# Substitutions in a nanobody against EIICBA-Glc 2

The starting design was a 124-residue nanobody for which no reliable placement emerged on its target, EIICBA-Glc 2 from Pasteurellaceae (possibly a single domain of it).

Target: MGILDSLKNRCCTKKATTESSSSALSLEDKAEKFIEALGGSGNIEVLDTCITRLRLVLKDRSLVNKTRLNELGSKGNVKVGEFGLQVIIGSKAIPLAEVMRTKL

Starting nanobody: QVQLQQSGGGLVQAGGSLRLSCAASGRTRSVSLMGWFRQAPGKEREFVGGIDRIEATTTYADSVRGRFTISRDDAKATVYLQMNSLKPEDTAVYYCATRARSDGRPSYSDLDIWGQGTQVTVSS

Folding the sequences together gives this model.
């Protein structure tokens, strides 16, 4: 049906990228540092995911440290509307978000 | 661990208005996609409309477009369905729904947390 399918193509495109040059950081440490780079837990109103992205609503996008997100593994930081941000992580987006949720 | 509590509903004459509420509790930061559905007796449940907080978009079924409006109050973690110009064919049990976890593409066809339902009856 047309309406229910209209959301399909907005966030969950398959990426050709396959590697995860993971540093020694645990997923817990990475989650904490991601939250800090997004302006802290108080700045995050909604945290959702699709296959390869964090999908966020932030109170103030100007608090985002884009350089730090990139160091932590972001492959892109896409602004959506006025308060939305999608952070392209790759295949580890869902496990990362699960750990982030425990800290929010 | 998201729960949805619905309120509103009732009996109204054709042409009238009602506002339904859907309040989320628990881990509400995981609530991004909220849909409204309805089921009339003897019919399959149908999509009414929805809101995606990330994309900041609303979507409506053709049968209700222009008459129904979805809005939200983030402080109360509540989504509303304002129903105007009601018709007898809008009579149904209305449900709100969301997805608790994002294991794939967000879609209104794949919601797994549901409110308890609210009866709306429109008399002619």
């Amino acid at each position: 049906m047309g309406i229910l399918d209209s959301l399909k193509n907005r966030c969950c495109t398959k990426k050709a990228t396959t590697e995860s040059s993971s540093s020694a950081l645990s997923l817990e440490d990475k989650a904490e540092k991601f939250i800090e780079a997004l302006g802290g837990s108080g700045n995050i109103e909604v945290l959702d995911t699709c296959i390869t992205r964090l999908r966020l609503v932030l109170k103030d996008r100007s608090l985002v440290n884009k350089t730090r997100l990139n160091e932590l593994g972001s492959k892109g930081n896409v602004k959506v509307g006025e308060f939305g941000l999608q952070v392209i992580i790759g295949s580890k987006a869902i496990p990362l978000a699960e750990v982030m949720r425990t800290k929010l | 661990q998201v729960q949805l509590q619905q309120s509103g509903g009732g009996l109204v004459q054709a042409g009238g208005s009602l506002r339904l509420s859907c309040a989320a509790s628990g881990r509400t930061r995981s609530v991004s996609l909220m849909g409204w559905f309805r089921q009339a007796p003897g019919k399959e449940r149908e999509f009414v409309g929805g809101i995606d907080r990330i994309e900041a978009t609303t979507t409506y079924a053709d049968s209700v477009r222009g008459r129904f409006t979805i809005s939200r109050d983030d402080a109360k973690a509540t989504v509303y369905l304002q129903m105007n110009s009601l018709k007898p064919e809008d009579t149904a049990v209305y449900y709100c729904a969301t997805r608790a976890r994002s294991d794939g593409r967000p879609s209104y066809s794949d919601l797994d947390i549901w409110g308890q339902g609210t009866q709306v009856t429109v008399s002619s």

All structures and outcomes here were computed, and none was measured. Numbering runs sequentially along each chain, without an antibody scheme. Each round was compared with the parent, the best design up to that point.

## Round 1: arginine in place of Ser32, tyrosine in place of Ile54, serine in place of Gly104

These binder positions, one in each CDR, had no dependable contacts. Together the substitutions tended to worsen predicted binding and were dropped. The pose remained uncertain, leaving the cause unclear.

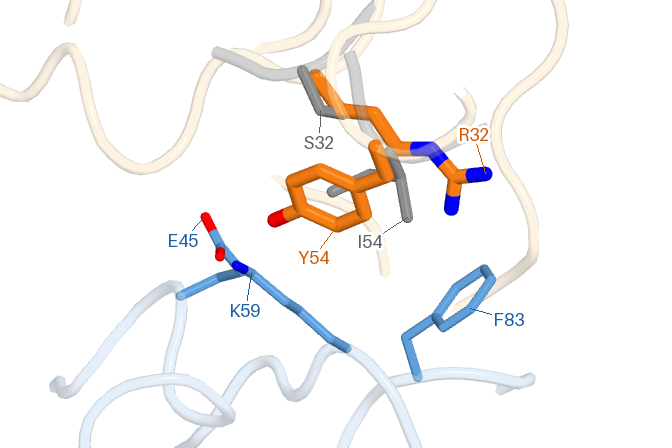
Tyr54 and Arg32 near target Glu45, Lys59 and Phe83, with the old binder laid onto the new pose (old side chains gray, new orange, target blue). In every panel, a dashed line is a polar contact in that particular model; the description keeps to bonds found in a majority of the models.

## Round 2: tyrosine in place of Arg105

Binder Arg105, in CDR3, had no established partner. The variant's modelled interaction kept about the parent's strength, still without a settled pose, and the parent stayed.

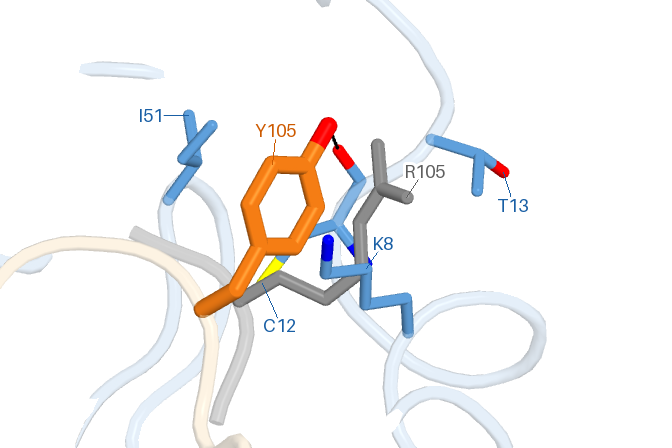
Tyrosine in place of Arg105, with target Lys8, Cys12, Thr13 and Ile51.

## Round 3: phenylalanine in place of Leu33

Binder Leu33, in CDR1, also lacked reliable contacts. Predicted affinity with phenylalanine trailed the parent's, and there was no trustworthy pose to explain why.

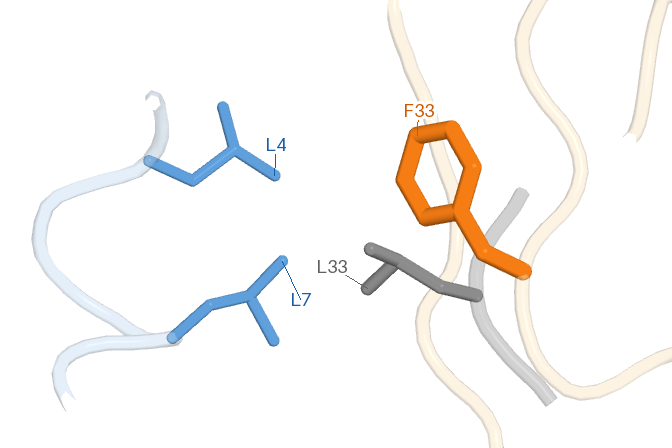
Phenylalanine in place of Leu33, with target Leu4 and Leu7.

## Round 4: isoleucine in place of Leu33, tyrosine in place of Arg105, tryptophan in place of Tyr108

None of these CDR1 and CDR3 residues had a defined contact. Introducing all three substitutions raised predicted binding, making this the new parent.

A credible pose appeared. Binder Ile33 packed against Leu7 in the target's N-terminal helix, and Tyr105 against target Lys8, Cys11, Cys12 and Ile51. Trp108 covered target Leu4 and Leu7, hydrogen-bonded to Ser6 and made a backbone hydrogen bond with Leu4. Burying the helix's nonpolar face probably helped, but no single substitution could be credited, and Tyr105 alone had changed little.

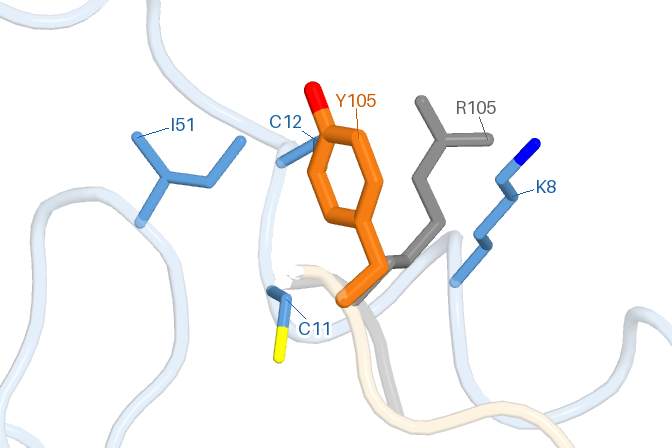
Tyrosine in place of Arg105, with target Lys8, Cys11, Cys12 and Ile51.

## Round 5: isoleucine in place of Arg99

Arg99, in the binder's CDR3, formed a salt bridge with target Asp48 and a hydrogen bond to the Thr49 backbone, while lying near the like-charged Arg55. Isoleucine worsened predicted binding sharply and was rejected. The pose became uncertain, plausibly because a hydrocarbon side chain could replace neither polar bond.

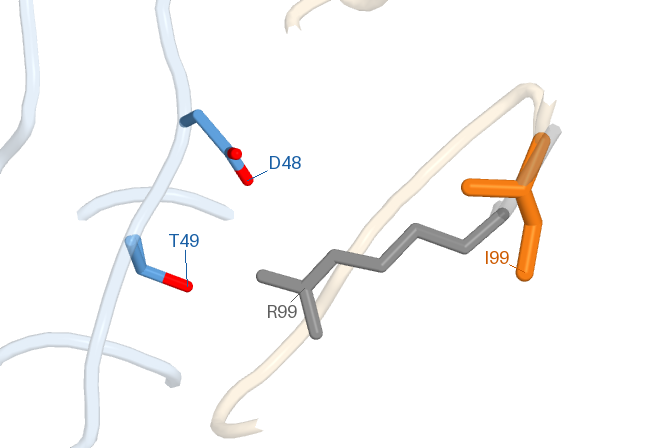
Isoleucine in place of Arg99, with target Asp48 and Thr49.

## Round 6: leucine in place of Arg27, asparagine in place of Arg53, serine in place of Thr59

Binder Arg27 (CDR1) grazed target Arg101, while Arg53 and Thr59 (CDR2) rested on target Val46 and Ile3, respectively. The modelled interaction lost a great deal of strength against the parent, and no reliable pose survived. Shorter CDR2 side chains may have given up useful packing, though the three effects could not be separated.

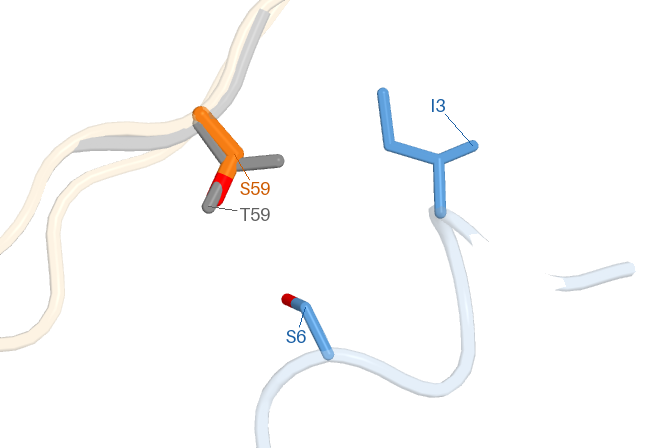
Serine in place of Thr59, with target Ile3 and Ser6 and the variant laid onto the earlier design's pose.

## Round 7: tryptophan in place of Asp52

Asp52, in the binder's CDR2, lay against target Leu7 and formed a salt bridge with target Arg55. Predicted affinity with tryptophan fell far below the parent's, and the placement became doubtful. A bulky neutral ring likely both removed the charge pairing and crowded the site.

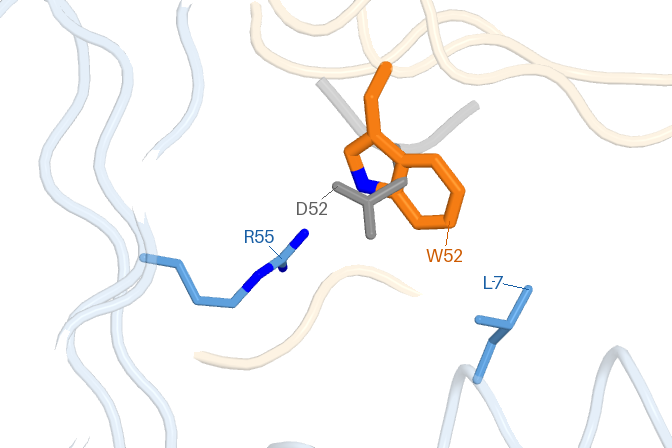
Tryptophan in place of Asp52, with target Leu7 and Arg55.

## Round 8: phenylalanine in place of Trp108

Binder Trp108 covered target Leu4 and Leu7 and hydrogen-bonded to Ser6. Introducing phenylalanine left predicted binding essentially intact, and the parent kept tryptophan. The leucine packing and backbone bond to Leu4 persisted, the Ser6 bond vanished, and binder Ser107 gained one to the Leu4 backbone. Covering the leucines seemed more important than bonding to Ser6.

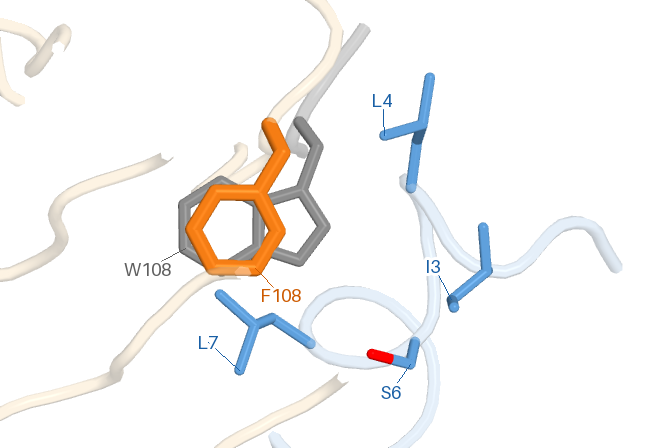
Phenylalanine in place of Trp108, with target Ile3, Leu4, Ser6 and Leu7.

## Round 9: glycine in place of Arg29, leucine in place of Ile54, phenylalanine in place of Trp108

Binder Arg29 (CDR1) hydrogen-bonded to the backbones of target Ile44, Leu47 and Leu104. Ile54 (CDR2) packed on target Arg55 and Leu56, and Trp108 on the helix leucines. This combination worsened predicted binding greatly and left no dependable pose. Since Phe108 alone had been tolerated, suspicion fell on a more flexible CDR1 or the altered branching at position 54.

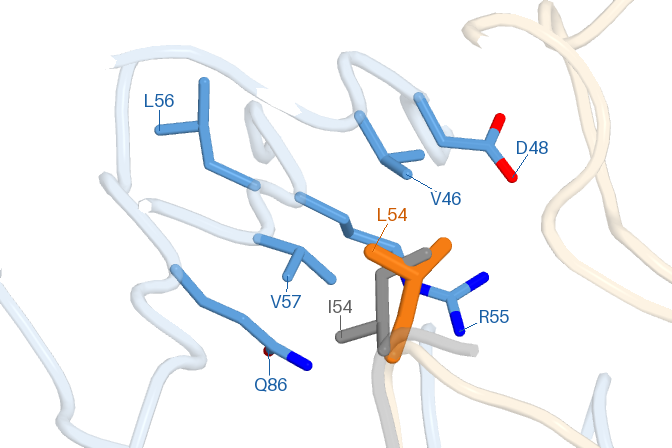
Leucine in place of Ile54, with target Val46, Asp48, Arg55, Leu56, Val57 and Gln86.

## Round 10: aspartate in place of Gly104

Gly104, in the binder's CDR3, brushed target Thr49, Cys50, Ile51 and Ile94. The aspartate variant's computed interaction lost strength against the parent, and its pose was uncertain. This close approach may have left little room for a side chain, particularly a charged one.

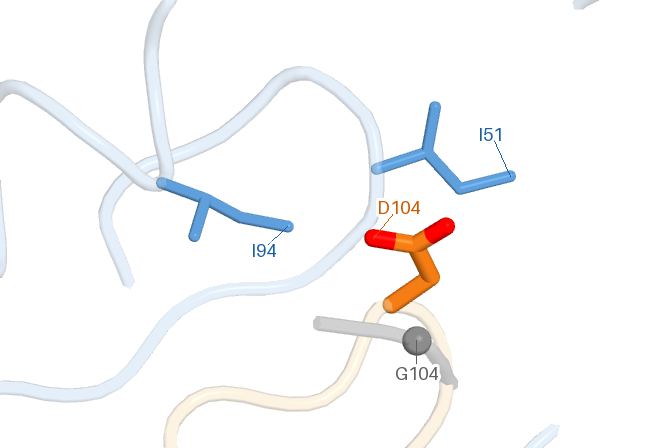
Aspartate in place of Gly104, with target Ile51 and Ile94.

## Round 11: threonine in place of Glu55

Glu55, in the binder's CDR2, formed a salt bridge with target Arg10, hydrogen-bonded to Gln86 and packed on Val80. Predicted affinity with threonine far exceeded the parent's, and the substitution was carried forward.

Thr55 only skimmed target Arg55, Val80, Gly81 and Gln86, and binder Pro106 lost its packing on target Cys11, so the contacts did not explain the gain. Perhaps partly burying glutamate had cost more than its bonds repaid.

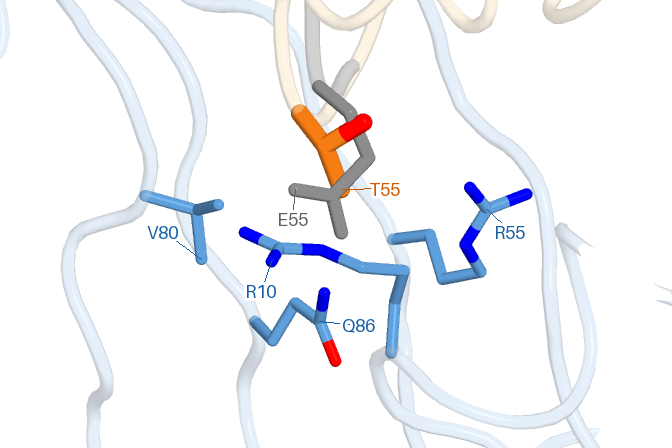
Threonine in place of Glu55, with target Arg10, Arg55, Val80 and Gln86.

## Round 12: leucine in place of Ser102

Ser102, in the binder's CDR3, hydrogen-bonded to target Asp48 and Arg101 and, through its backbone, to Thr49. Introducing leucine raised predicted binding, and this variant became the parent.

Leu102 kept the backbone bond and packed against target Asp48, Thr49, Ala97, Glu98 and Arg101. Binder Arg27 and Ala100 gained hydrogen bonds with target Arg101, and binder Arg99 no longer sat close to target Arg55. Leucine probably filled the space between strand and helix better, since even charged residues offer nonpolar carbons for packing.

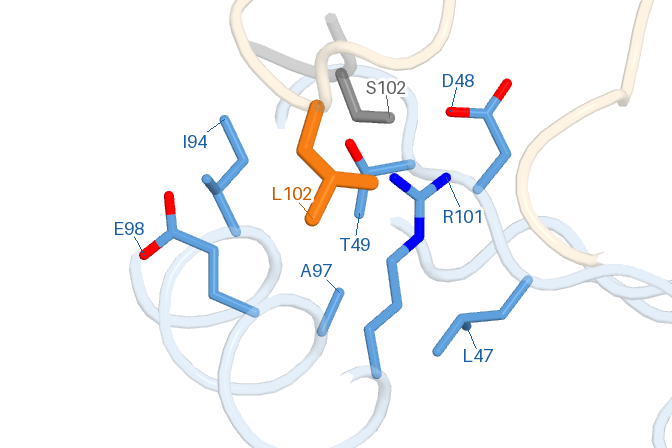
Leucine in place of Ser102, with target Leu47, Asp48, Thr49, Ile94, Ala97, Glu98 and Arg101.

## Round 13: glutamate in place of Arg27

Binder Arg27 now hydrogen-bonded to the backbone of target Arg101. Reversing its charge tended to leave predicted binding alone, and the parent stood. Glu27 made no lasting contact, binder Arg29 lost a bond to target Ser41, and binder Ser107 gained one to target Leu4. Position 27 appeared peripheral.

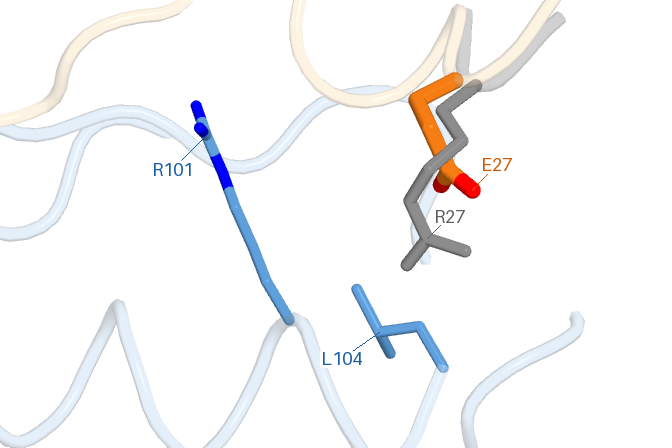
Glutamate in place of Arg27, with target Arg101 and Leu104.

## Round 14: isoleucine in place of Ser30, leucine in place of Ile54, serine in place of Leu102

Binder Ser30 (CDR1) lightly touched target Leu47 and Arg101, Ile54 packed on target Val46, Arg55 and Leu56, and Leu102 sat between strand and helix. The modelled interaction was far weaker than the parent's.

Ile30 packed on target Arg101, while Leu54 traded target Val46 for Val80, Gly84 and Gln86. Ser102 hydrogen-bonded to target Glu98 but lost leucine's packing. Undoing round 12 likely explained part of the drop. Leu54 had now appeared in two much weaker predictions, though never alone.

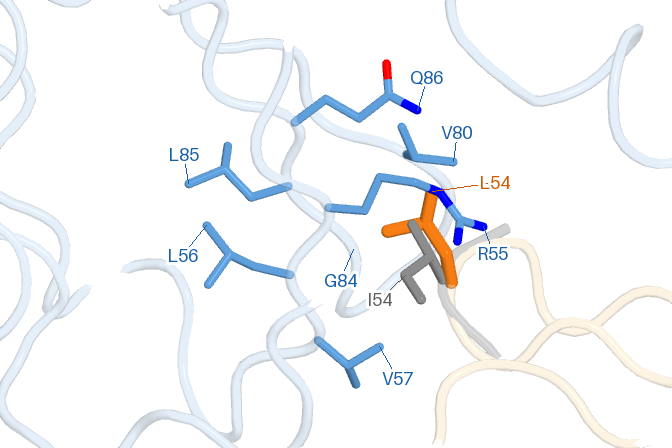
Leucine in place of Ile54, with target Arg55, Leu56, Val57, Val80, Gly84, Leu85 and Gln86.

## Round 15: glycine in place of Asp110

Asp110, in the binder's CDR3, had no persistent target contact. Predicted affinity with glycine roughly equalled the parent's, so aspartate stayed. Gly110 made no steady contact either, suggesting a position outside the interface, although binder Pro106 and Ser107 picked up contacts with target Arg55 and Leu4, respectively.

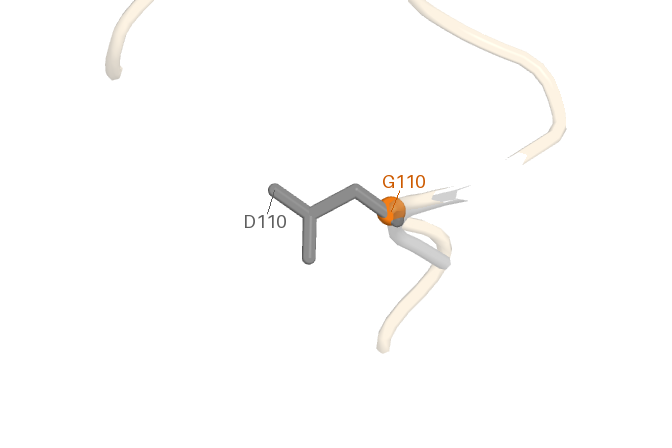
Glycine in place of Asp110, with no target residue close enough to draw.

## Round 16: asparagine in place of Arg29

Binder Arg29 hydrogen-bonded to the backbones of target Ser41, Ile44 and Leu47 and packed on Glu45 and Leu104. Introducing asparagine left predicted binding about intact, and the parent was retained. Asn29 kept only the backbone-to-backbone bond with Leu47, and binder Arg53 lost contact with target Val46. Position 29 seemingly contributed mainly through its backbone, which glycine in round 9 may have loosened.

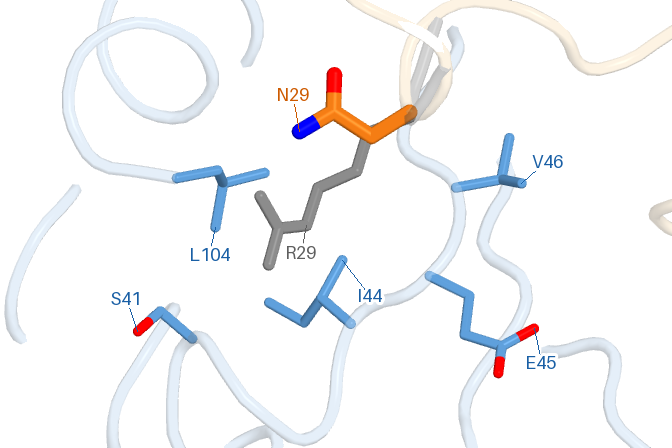
Asparagine in place of Arg29, with target Ser41, Ile44, Glu45, Val46 and Leu104.

## What this target wants from a binder

The best design came from round 12 and carried Ile33, Thr55, Leu102, Tyr105 and Trp108. It had a confidently modelled interface and far better predicted binding than the start.

Final nanobody: QVQLQQSGGGLVQAGGSLRLSCAASGRTRSVSIMGWFRQAPGKEREFVGGIDRITATTTYADSVRGRFTISRDDAKATVYLQMNSLKPEDTAVYYCATRARLDGYPSWSDLDIWGQGTQVTVSS

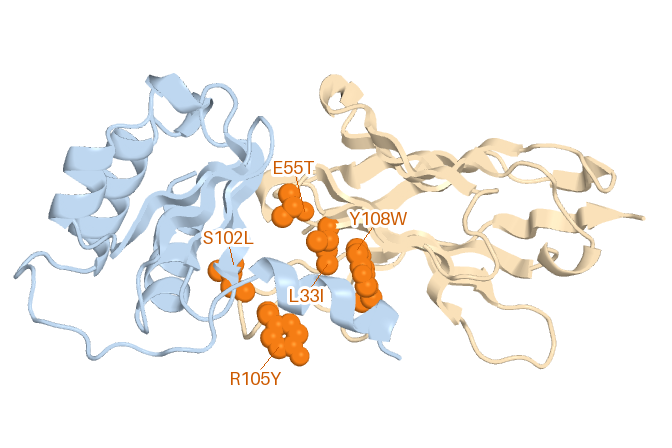
The final complex, with the target pale blue, the binder pale orange and side chains differing from the start as orange spheres.

The predictions favored nonpolar cover for the target's N-terminal helix: binder Ile33 on Leu7, framework Phe47 on Ile3 and Leu4, Tyr105 on Lys8 and nearby Ile51, and tryptophan or phenylalanine at 108 on the leucines. Toward the target's strands, they favored binder Asp52 opposite Arg55, leucine at 102 beside Asp48 and Thr49, and a small neutral threonine at 55. Binder Arg99 looked worth keeping, although its salt bridge was not evident in the final model. So did Ile54, on weaker evidence.

The predictions disfavored tryptophan at binder position 52, isoleucine at 99, aspartate at 104 and, in the starting design, phenylalanine at 33. Glu27, Asn29 and Gly110 were each tolerated. At 55 and 102, the residue with more polar bonds gave the weaker prediction, so a good fit appeared to matter more than bonds alone.